Researcher: The target is a protein adenylyltransferase, with this sequence: MHPVIREKIPEIGRIAARHRVKRLGVFGSATGDRFDPASSDIDFVVEFEPMAPVEHARAYFGLAEDLARAFGREVDLVELSAVRNPFFRRSVEETCRDIYAVA

The starting binder is a nanobody: QVQLVESGGGLVQAGGSLRLSCAASGFTDDLQYMAWFRRAPGKEREFVAAINLFDDSTFYTDSVKGRFTISRDHAKNTVSLQMNSLRPEDTAVYYCATNNLLTGKLYWGQGTRVTVSA

Computed backbone of the complex, before any changes:
Amino acid sequence: MHPVIREKIPEIGRIAARHRVKRLGVFGSATGDRFDPASSDIDFVVEFEPMAPVEHARAYFGLAEDLARAFGREVDLVELSAVRNPFFRRSVEETCRDIYAVA
Amino acid sequence: QVQLVESGGGLVQAGGSLRLSCAASGFTDDLQYMAWFRRAPGKEREFVAAINLFDDSTFYTDSVKGRFTISRDHAKNTVSLQMNSLRPEDTAVYYCATNNLLTGKLYWGQGTRVTVSA
């Protein structure tokens, strides 16, 4: 995991808790040596706590906006439960590194 | 890549109405939500309303329930926010947003200004 992400883990934890996130991970270039801290997008995978539909829409956009602000760059925010492609799902699961989880 | 363009902002007296529109263009397949956010002077951007593009279910923040209605025109790929009974505290720049369900990418418009005078 790139140091720029590691050093923000405490802030990410506060953001995740604010949006009722159950698990948050990074995948793709953010987990490898090719991550460019100045320009690379950061790919997040999220699982939310169970919530009403209105809370889900608010949580999804709010989380993405707060993460983008924290890193000063665009973020991608994928919900694994919505991923239908089994090869993409496996790729995310195999490369994902958790950065936040509730017990 | 998705481009979002808001329109319909302006100056209105308290108690009045405005209708905002958001037009989406580009790769609009697989969008999950169309949403409205607003940023009042000196405040963080806050959620206002959203519509789920798969089933047309709608969601509102409490302060706008009963006054604002989000709706969508499937033929024009446009989402509207009808704002009734406007109050000075509704003064803000209103932003349209959407997300691609498959890639997780988010897109934001440039915003349209709404000013509600007492």

How does it sit on the target?

Modeller: All the structures and outcomes here are computed predictions about the interface, not measurements. Numbering runs sequentially along each chain, without an antibody scheme.

The binder's Tyr33, Ala35, Phe37, Ala97, Asn99 and Leu106 surround Phe61 on a target helix, and the last two also meet target Tyr60. In CDR3, Gly104 forms a backbone hydrogen bond with Leu77 on a target strand. Salt bridges join binder Lys105 to target Asp41 and Asp76, and binder Arg45 to target Glu65. This design is our reference until a mutant improves on it.

Researcher: What happens with A35W in CDR1 and G104Y in CDR3?

Modeller: They give a large predicted loss. Ala35 lies against target Phe61 and Gly104 bonds to target Leu77, but the mutant cannot be placed reliably. Large rings may not fit where such small residues sit, though neither mutation can be blamed individually.

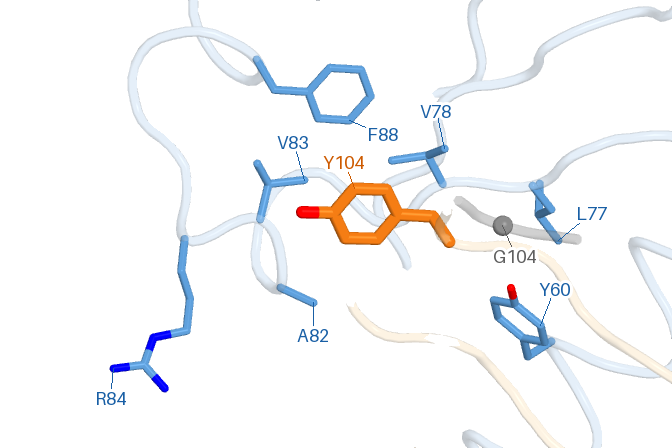
G104Y is shown with target residues including Tyr60, Leu77 and Val78, with the old residue gray, the new one orange and the target's residues blue. Only one of the repeated predictions is pictured each time, with dashes for its possible hydrogen bonds; the text goes by what most predictions agree on, which may be fewer bonds.

Researcher: And T98I with T103R, both in CDR3?

Modeller: The predicted loss is large. Thr98 only grazes target Phe61, and Thr103 brushes target Asp76 and Val78. The mutant has no dependable binding arrangement, and those faint original contacts don't explain why.

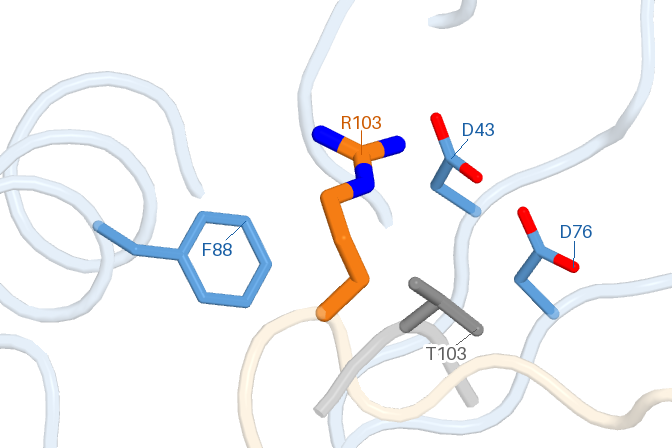
T103R is shown with target Asp43, Asp76 and Phe88.

Researcher: What about Y33D in CDR1 and A97D in CDR3?

Modeller: That pair also brings a large predicted loss. Tyr33 hydrogen-bonds to target His56 and rests against His56, Ala57 and Phe61, while binder Ala97 meets that same phenylalanine. The mutant's placement is uncertain, but removing an aromatic ring and burying negative charges beside a hydrophobic residue would plausibly be costly.

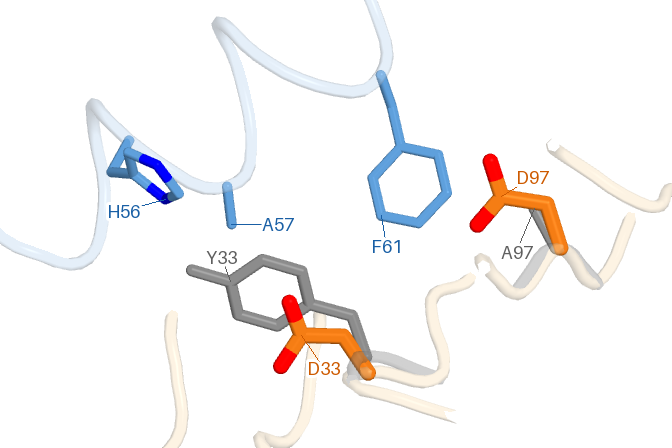
Y33D and A97D are laid onto the earlier design's pose, with target His56, Ala57 and Phe61.

Researcher: How does F59M in CDR2 fare with L102V in CDR3?

Modeller: It is a predicted gain, and both mutations enter the reference. Met59 covers target Pro53 and Val54, as phenylalanine does. Val102 keeps leucine's light touch on target Phe88 and also brushes Val78. Both positions stay hydrophobic, and these small differences don't reveal which mutation helps.

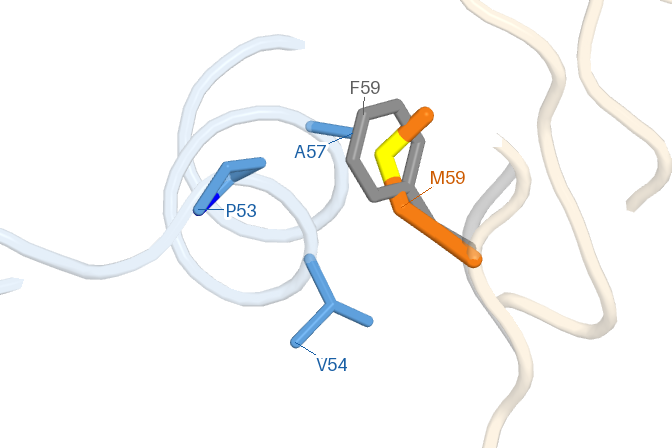
F59M is shown with target Pro53, Val54 and Ala57.

Researcher: What does Q32N in CDR1 do together with M59F?

Modeller: A large loss is predicted. The shorter Asn32 gives up glutamine's glancing contact with target His56, while Phe59 meets target Pro53 and Val54 just as methionine does. So little changes that the size of the loss is unexplained.

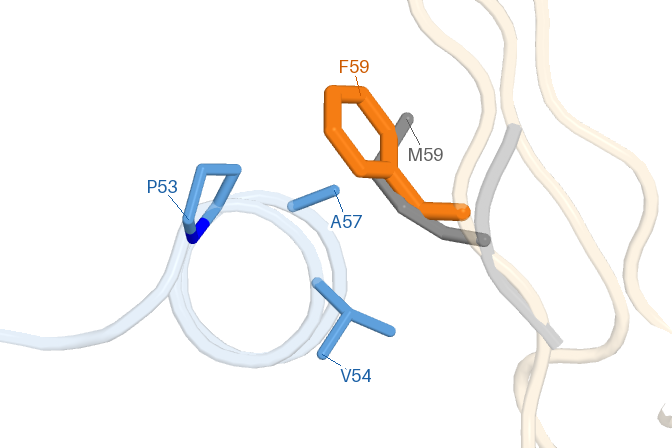
M59F is shown with target Pro53, Val54 and Ala57.

Researcher: And T98M alone, in CDR3?

Modeller: That comes out as a predicted loss. Threonine and methionine both merely skim target Phe61, so the contacts offer no reason. Perhaps the small, polar threonine better supports the base of the loop.

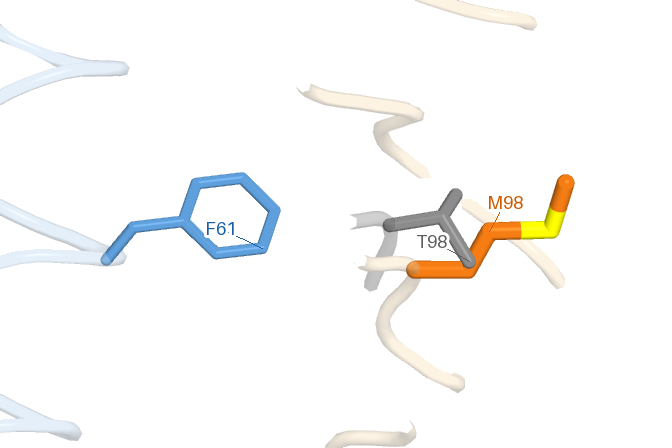
T98M is shown with target Phe61.

Researcher: What about M59F paired with L101P in CDR3?

Modeller: This mutant shows a predicted gain and becomes the reference. Phe59 keeps the contacts with target Pro53 and Val54. Leu101 rests on target Ala82, whereas Pro101 also meets target Tyr60 and forms a backbone hydrogen bond with Glu79. Proline has no amide hydrogen, so its carbonyl must be the acceptor, and its ring may hold the loop in a suitable shape.

Elsewhere, binder Val102, Lys105 and Trp108 settle against target Ala82, Asp76 and Phe61, respectively. This pair alone doesn't assign the credit to either mutation.

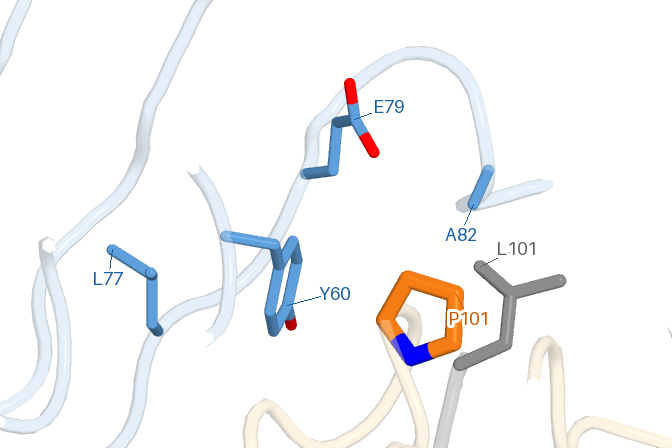
L101P is shown with target Tyr60, Leu77, Glu79 and Ala82.

Researcher: How do F59W in CDR2 and L106W in CDR3 compare?

Modeller: They produce a large predicted loss. Phe59 lies on target Pro53 and Val54, and Leu106 on target Tyr60, Phe61 and Ala64. With the tryptophans, no trustworthy placement emerges. One or both may be too bulky to fit against the helix.

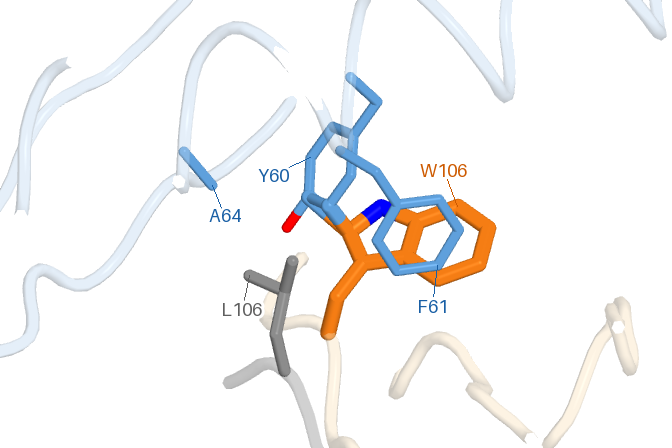
L106W is shown with target Tyr60, Phe61 and Ala64.

Researcher: What is the effect of D55S in CDR2?

Modeller: It leads to a predicted loss. Neither aspartate nor serine makes lasting contact with the target here. The mutation removes a negative charge, but the interface doesn't show why that matters.

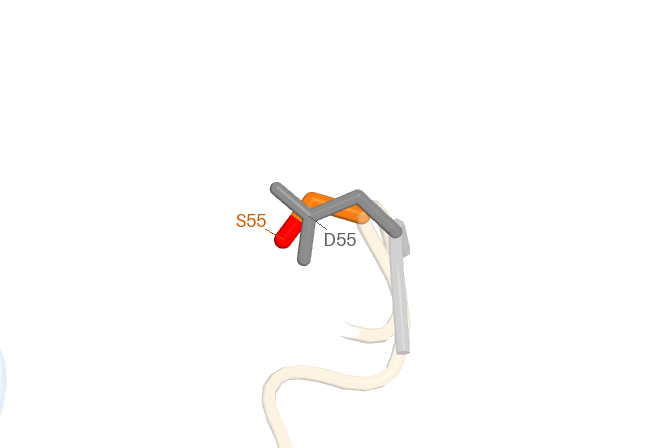
D55S is shown with no target residue close enough to be drawn.

Researcher: And T103Y in CDR3?

Modeller: The prediction is a large loss. Threonine's light contacts with target Asp76 and Val78 give way to tyrosine lying against target Phe88. An added aromatic contact is evidently not enough, possibly because the larger side chain strains the loop beside the target strand.

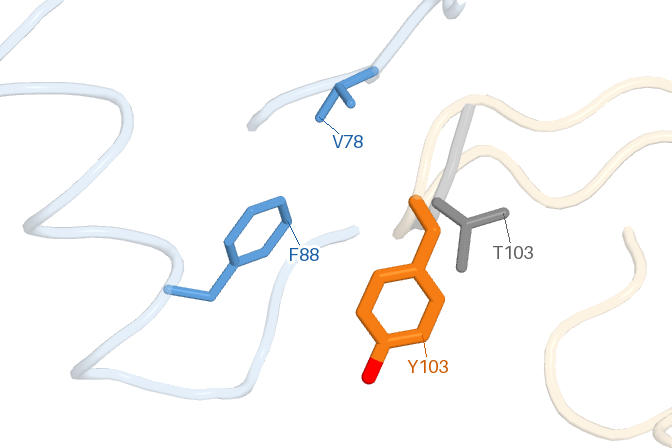
T103Y is shown with target Val78 and Phe88.

Researcher: What does L106V do in CDR3?

Modeller: It yields a predicted gain and is carried into the reference. Valine retains leucine's contacts with target Tyr60 and Phe61 but no longer reaches Ala64. A shorter hydrophobic side chain may sit more comfortably against the two rings, even though it touches less of the helix.

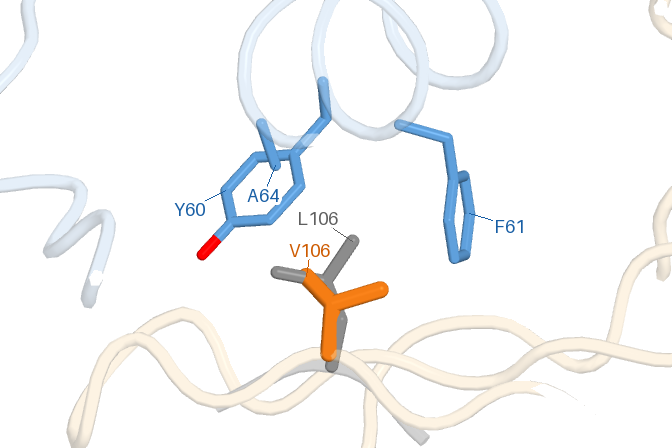
L106V is shown with target Tyr60, Phe61 and Ala64.

Researcher: What about N52D in CDR2 with P101L?

Modeller: Together they give a predicted loss. Binder position 52 has no consistent target contact as either residue. Leu101 keeps target Ala82 but loses Tyr60 and the backbone bond to Glu79.

Binder Thr61 also loses a hydrogen bond that it makes to target Arg58 in the reference. Binder Val102 and Lys105 no longer fit closely against target Ala82 and Asp76, although Val106 now reaches target Ala64.

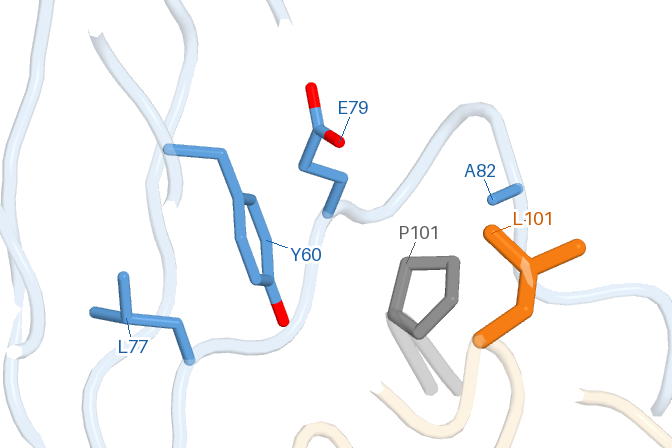
P101L is shown with target Tyr60, Leu77, Glu79 and Ala82.

Researcher: And P101L by itself?

Modeller: That is a predicted loss too. Leucine again keeps target Ala82 while giving up Tyr60 and the Glu79 bond. Binder Thr61 and Val102 lose their hold on target Arg58 and Ala82, and Val106 picks up target Ala64. This isolates proline as better than leucine at position 101, probably because it organizes the surrounding loop.

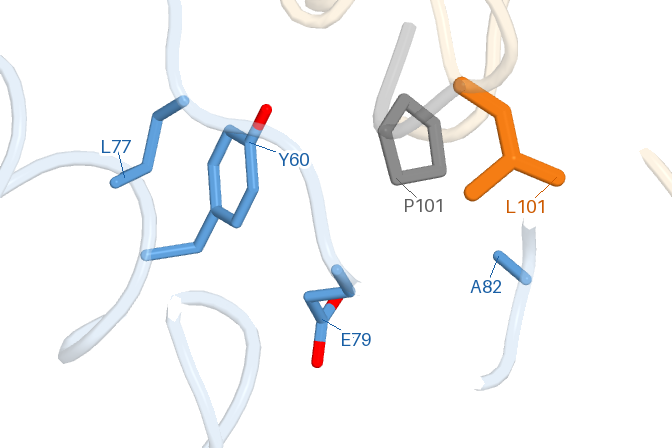
P101L alone is shown with target Tyr60, Leu77, Glu79 and Ala82.

Researcher: How does V102L fare in CDR3?

Modeller: A loss is predicted. Valine sits against target Ala82, while the longer leucine moves to Arg84. Next door, binder Pro101 loses target Tyr60 and its bond to Glu79, and binder Thr61 releases target Arg58. New packing of binder Arg45 and Val106 against target Glu65 and Ala64 doesn't compensate. Valine seems to let the neighbouring proline seat properly.

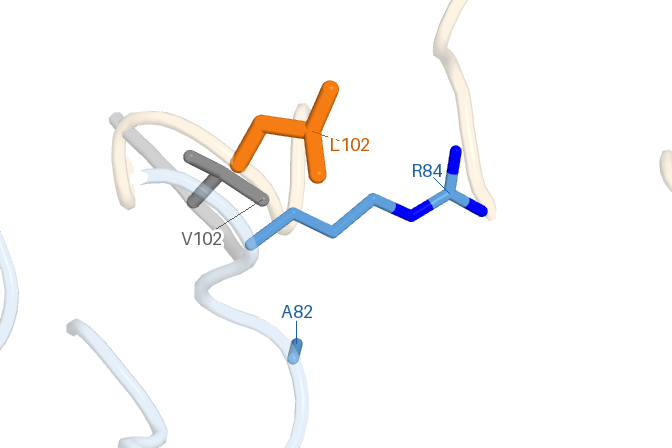
V102L is shown with target Ala82 and Arg84.

Researcher: What if P101L comes with V102I?

Modeller: The result is a predicted loss. Leu101 retains only target Ala82, without proline's contacts to Tyr60 and Glu79. Ile102 just brushes target Ala82 and Phe88, and the bond from binder Thr61 to target Arg58 disappears. Isoleucine branches like valine, but it doesn't rescue the missing proline.

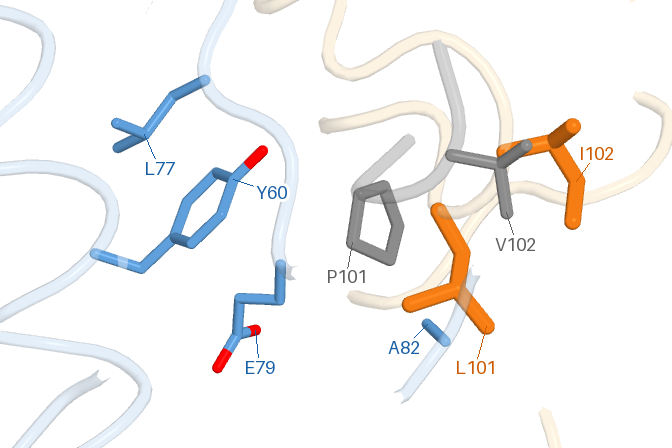
P101L and V102I are shown with target Tyr60, Leu77, Glu79 and Ala82.

Researcher: And Q32G in CDR1 with P101A?

Modeller: Here the predicted loss is large. Gly32 lacks glutamine's faint contacts with target His56 and Glu79. Ala101 loses target Tyr60 and the Glu79 bond and scarcely reaches Ala82, from which binder Val102 also loosens. Binder Asn99 gains a hydrogen bond to target Tyr60, and Val106 reaches target Ala64. Both mutations could make their loops more flexible, but their shares cannot be separated.

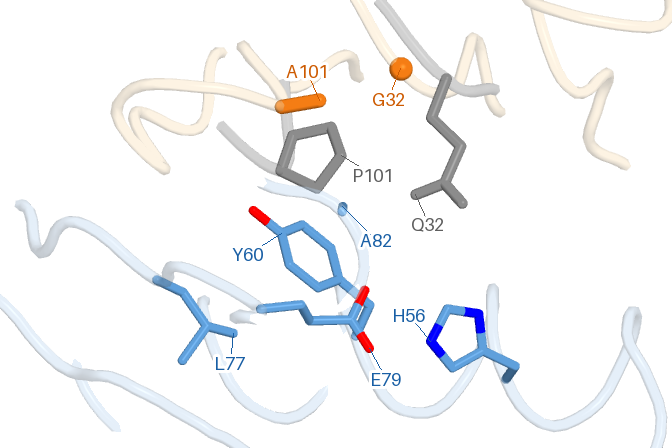
P101A and Q32G are shown with target His56, Tyr60, Leu77, Glu79 and Ala82.

Researcher: Which design is best overall?

Modeller: It is the reference carrying L101P, L102V and L106V, with position 59 back at phenylalanine. It shows a large predicted gain over the start, and its interface is modelled with confidence.

Its sequence is: QVQLVESGGGLVQAGGSLRLSCAASGFTDDLQYMAWFRRAPGKEREFVAAINLFDDSTFYTDSVKGRFTISRDHAKNTVSLQMNSLRPEDTAVYYCATNNPVTGKVYWGQGTRVTVSA

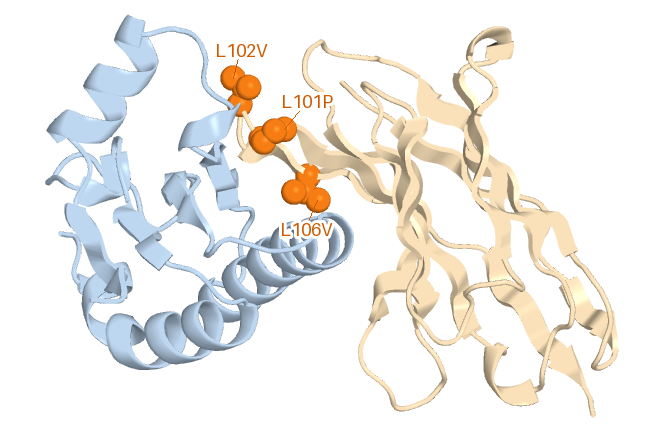
The whole final complex is shown with the target pale blue, the binder pale orange and the side chains changed by L101P, L102V and L106V as orange spheres.

Researcher: So what does this target want from a binder?

Modeller: The predictions favor a largely hydrophobic cradle for target Phe61, made from the binder's aromatic Tyr33, Phe37 and Trp108, small Ala35 and Ala97, and Asn99 and compact Val106, which both also meet target Tyr60. Binder Phe47 and Phe59 cover the start of that helix, and methionine makes similar contacts at 59.

In CDR3, they favor rigid Pro101 beside short, branched Val102, with backbone bonds from Pro101 and Gly104 to target Glu79 and Leu77. Around this core, the best model pairs binder Arg39 and Arg45 with target Glu65, Lys105 with target Asp41 and Asp76, and Thr61 with target Arg58, though no mutant tests those binder residues.

The predictions disfavor leucine at binder positions 101 and 102, enlarging Thr98 or Thr103, and swapping Asp55 for serine. On the weaker evidence of paired mutations, they also argue against oversized rings at 35, 59, 104 and 106, acids beside target Phe61, and shortening binder Gln32. Overall, they favor a compact CDR3 that keeps its backbone against the target strand over larger side chains that reach for extra contacts.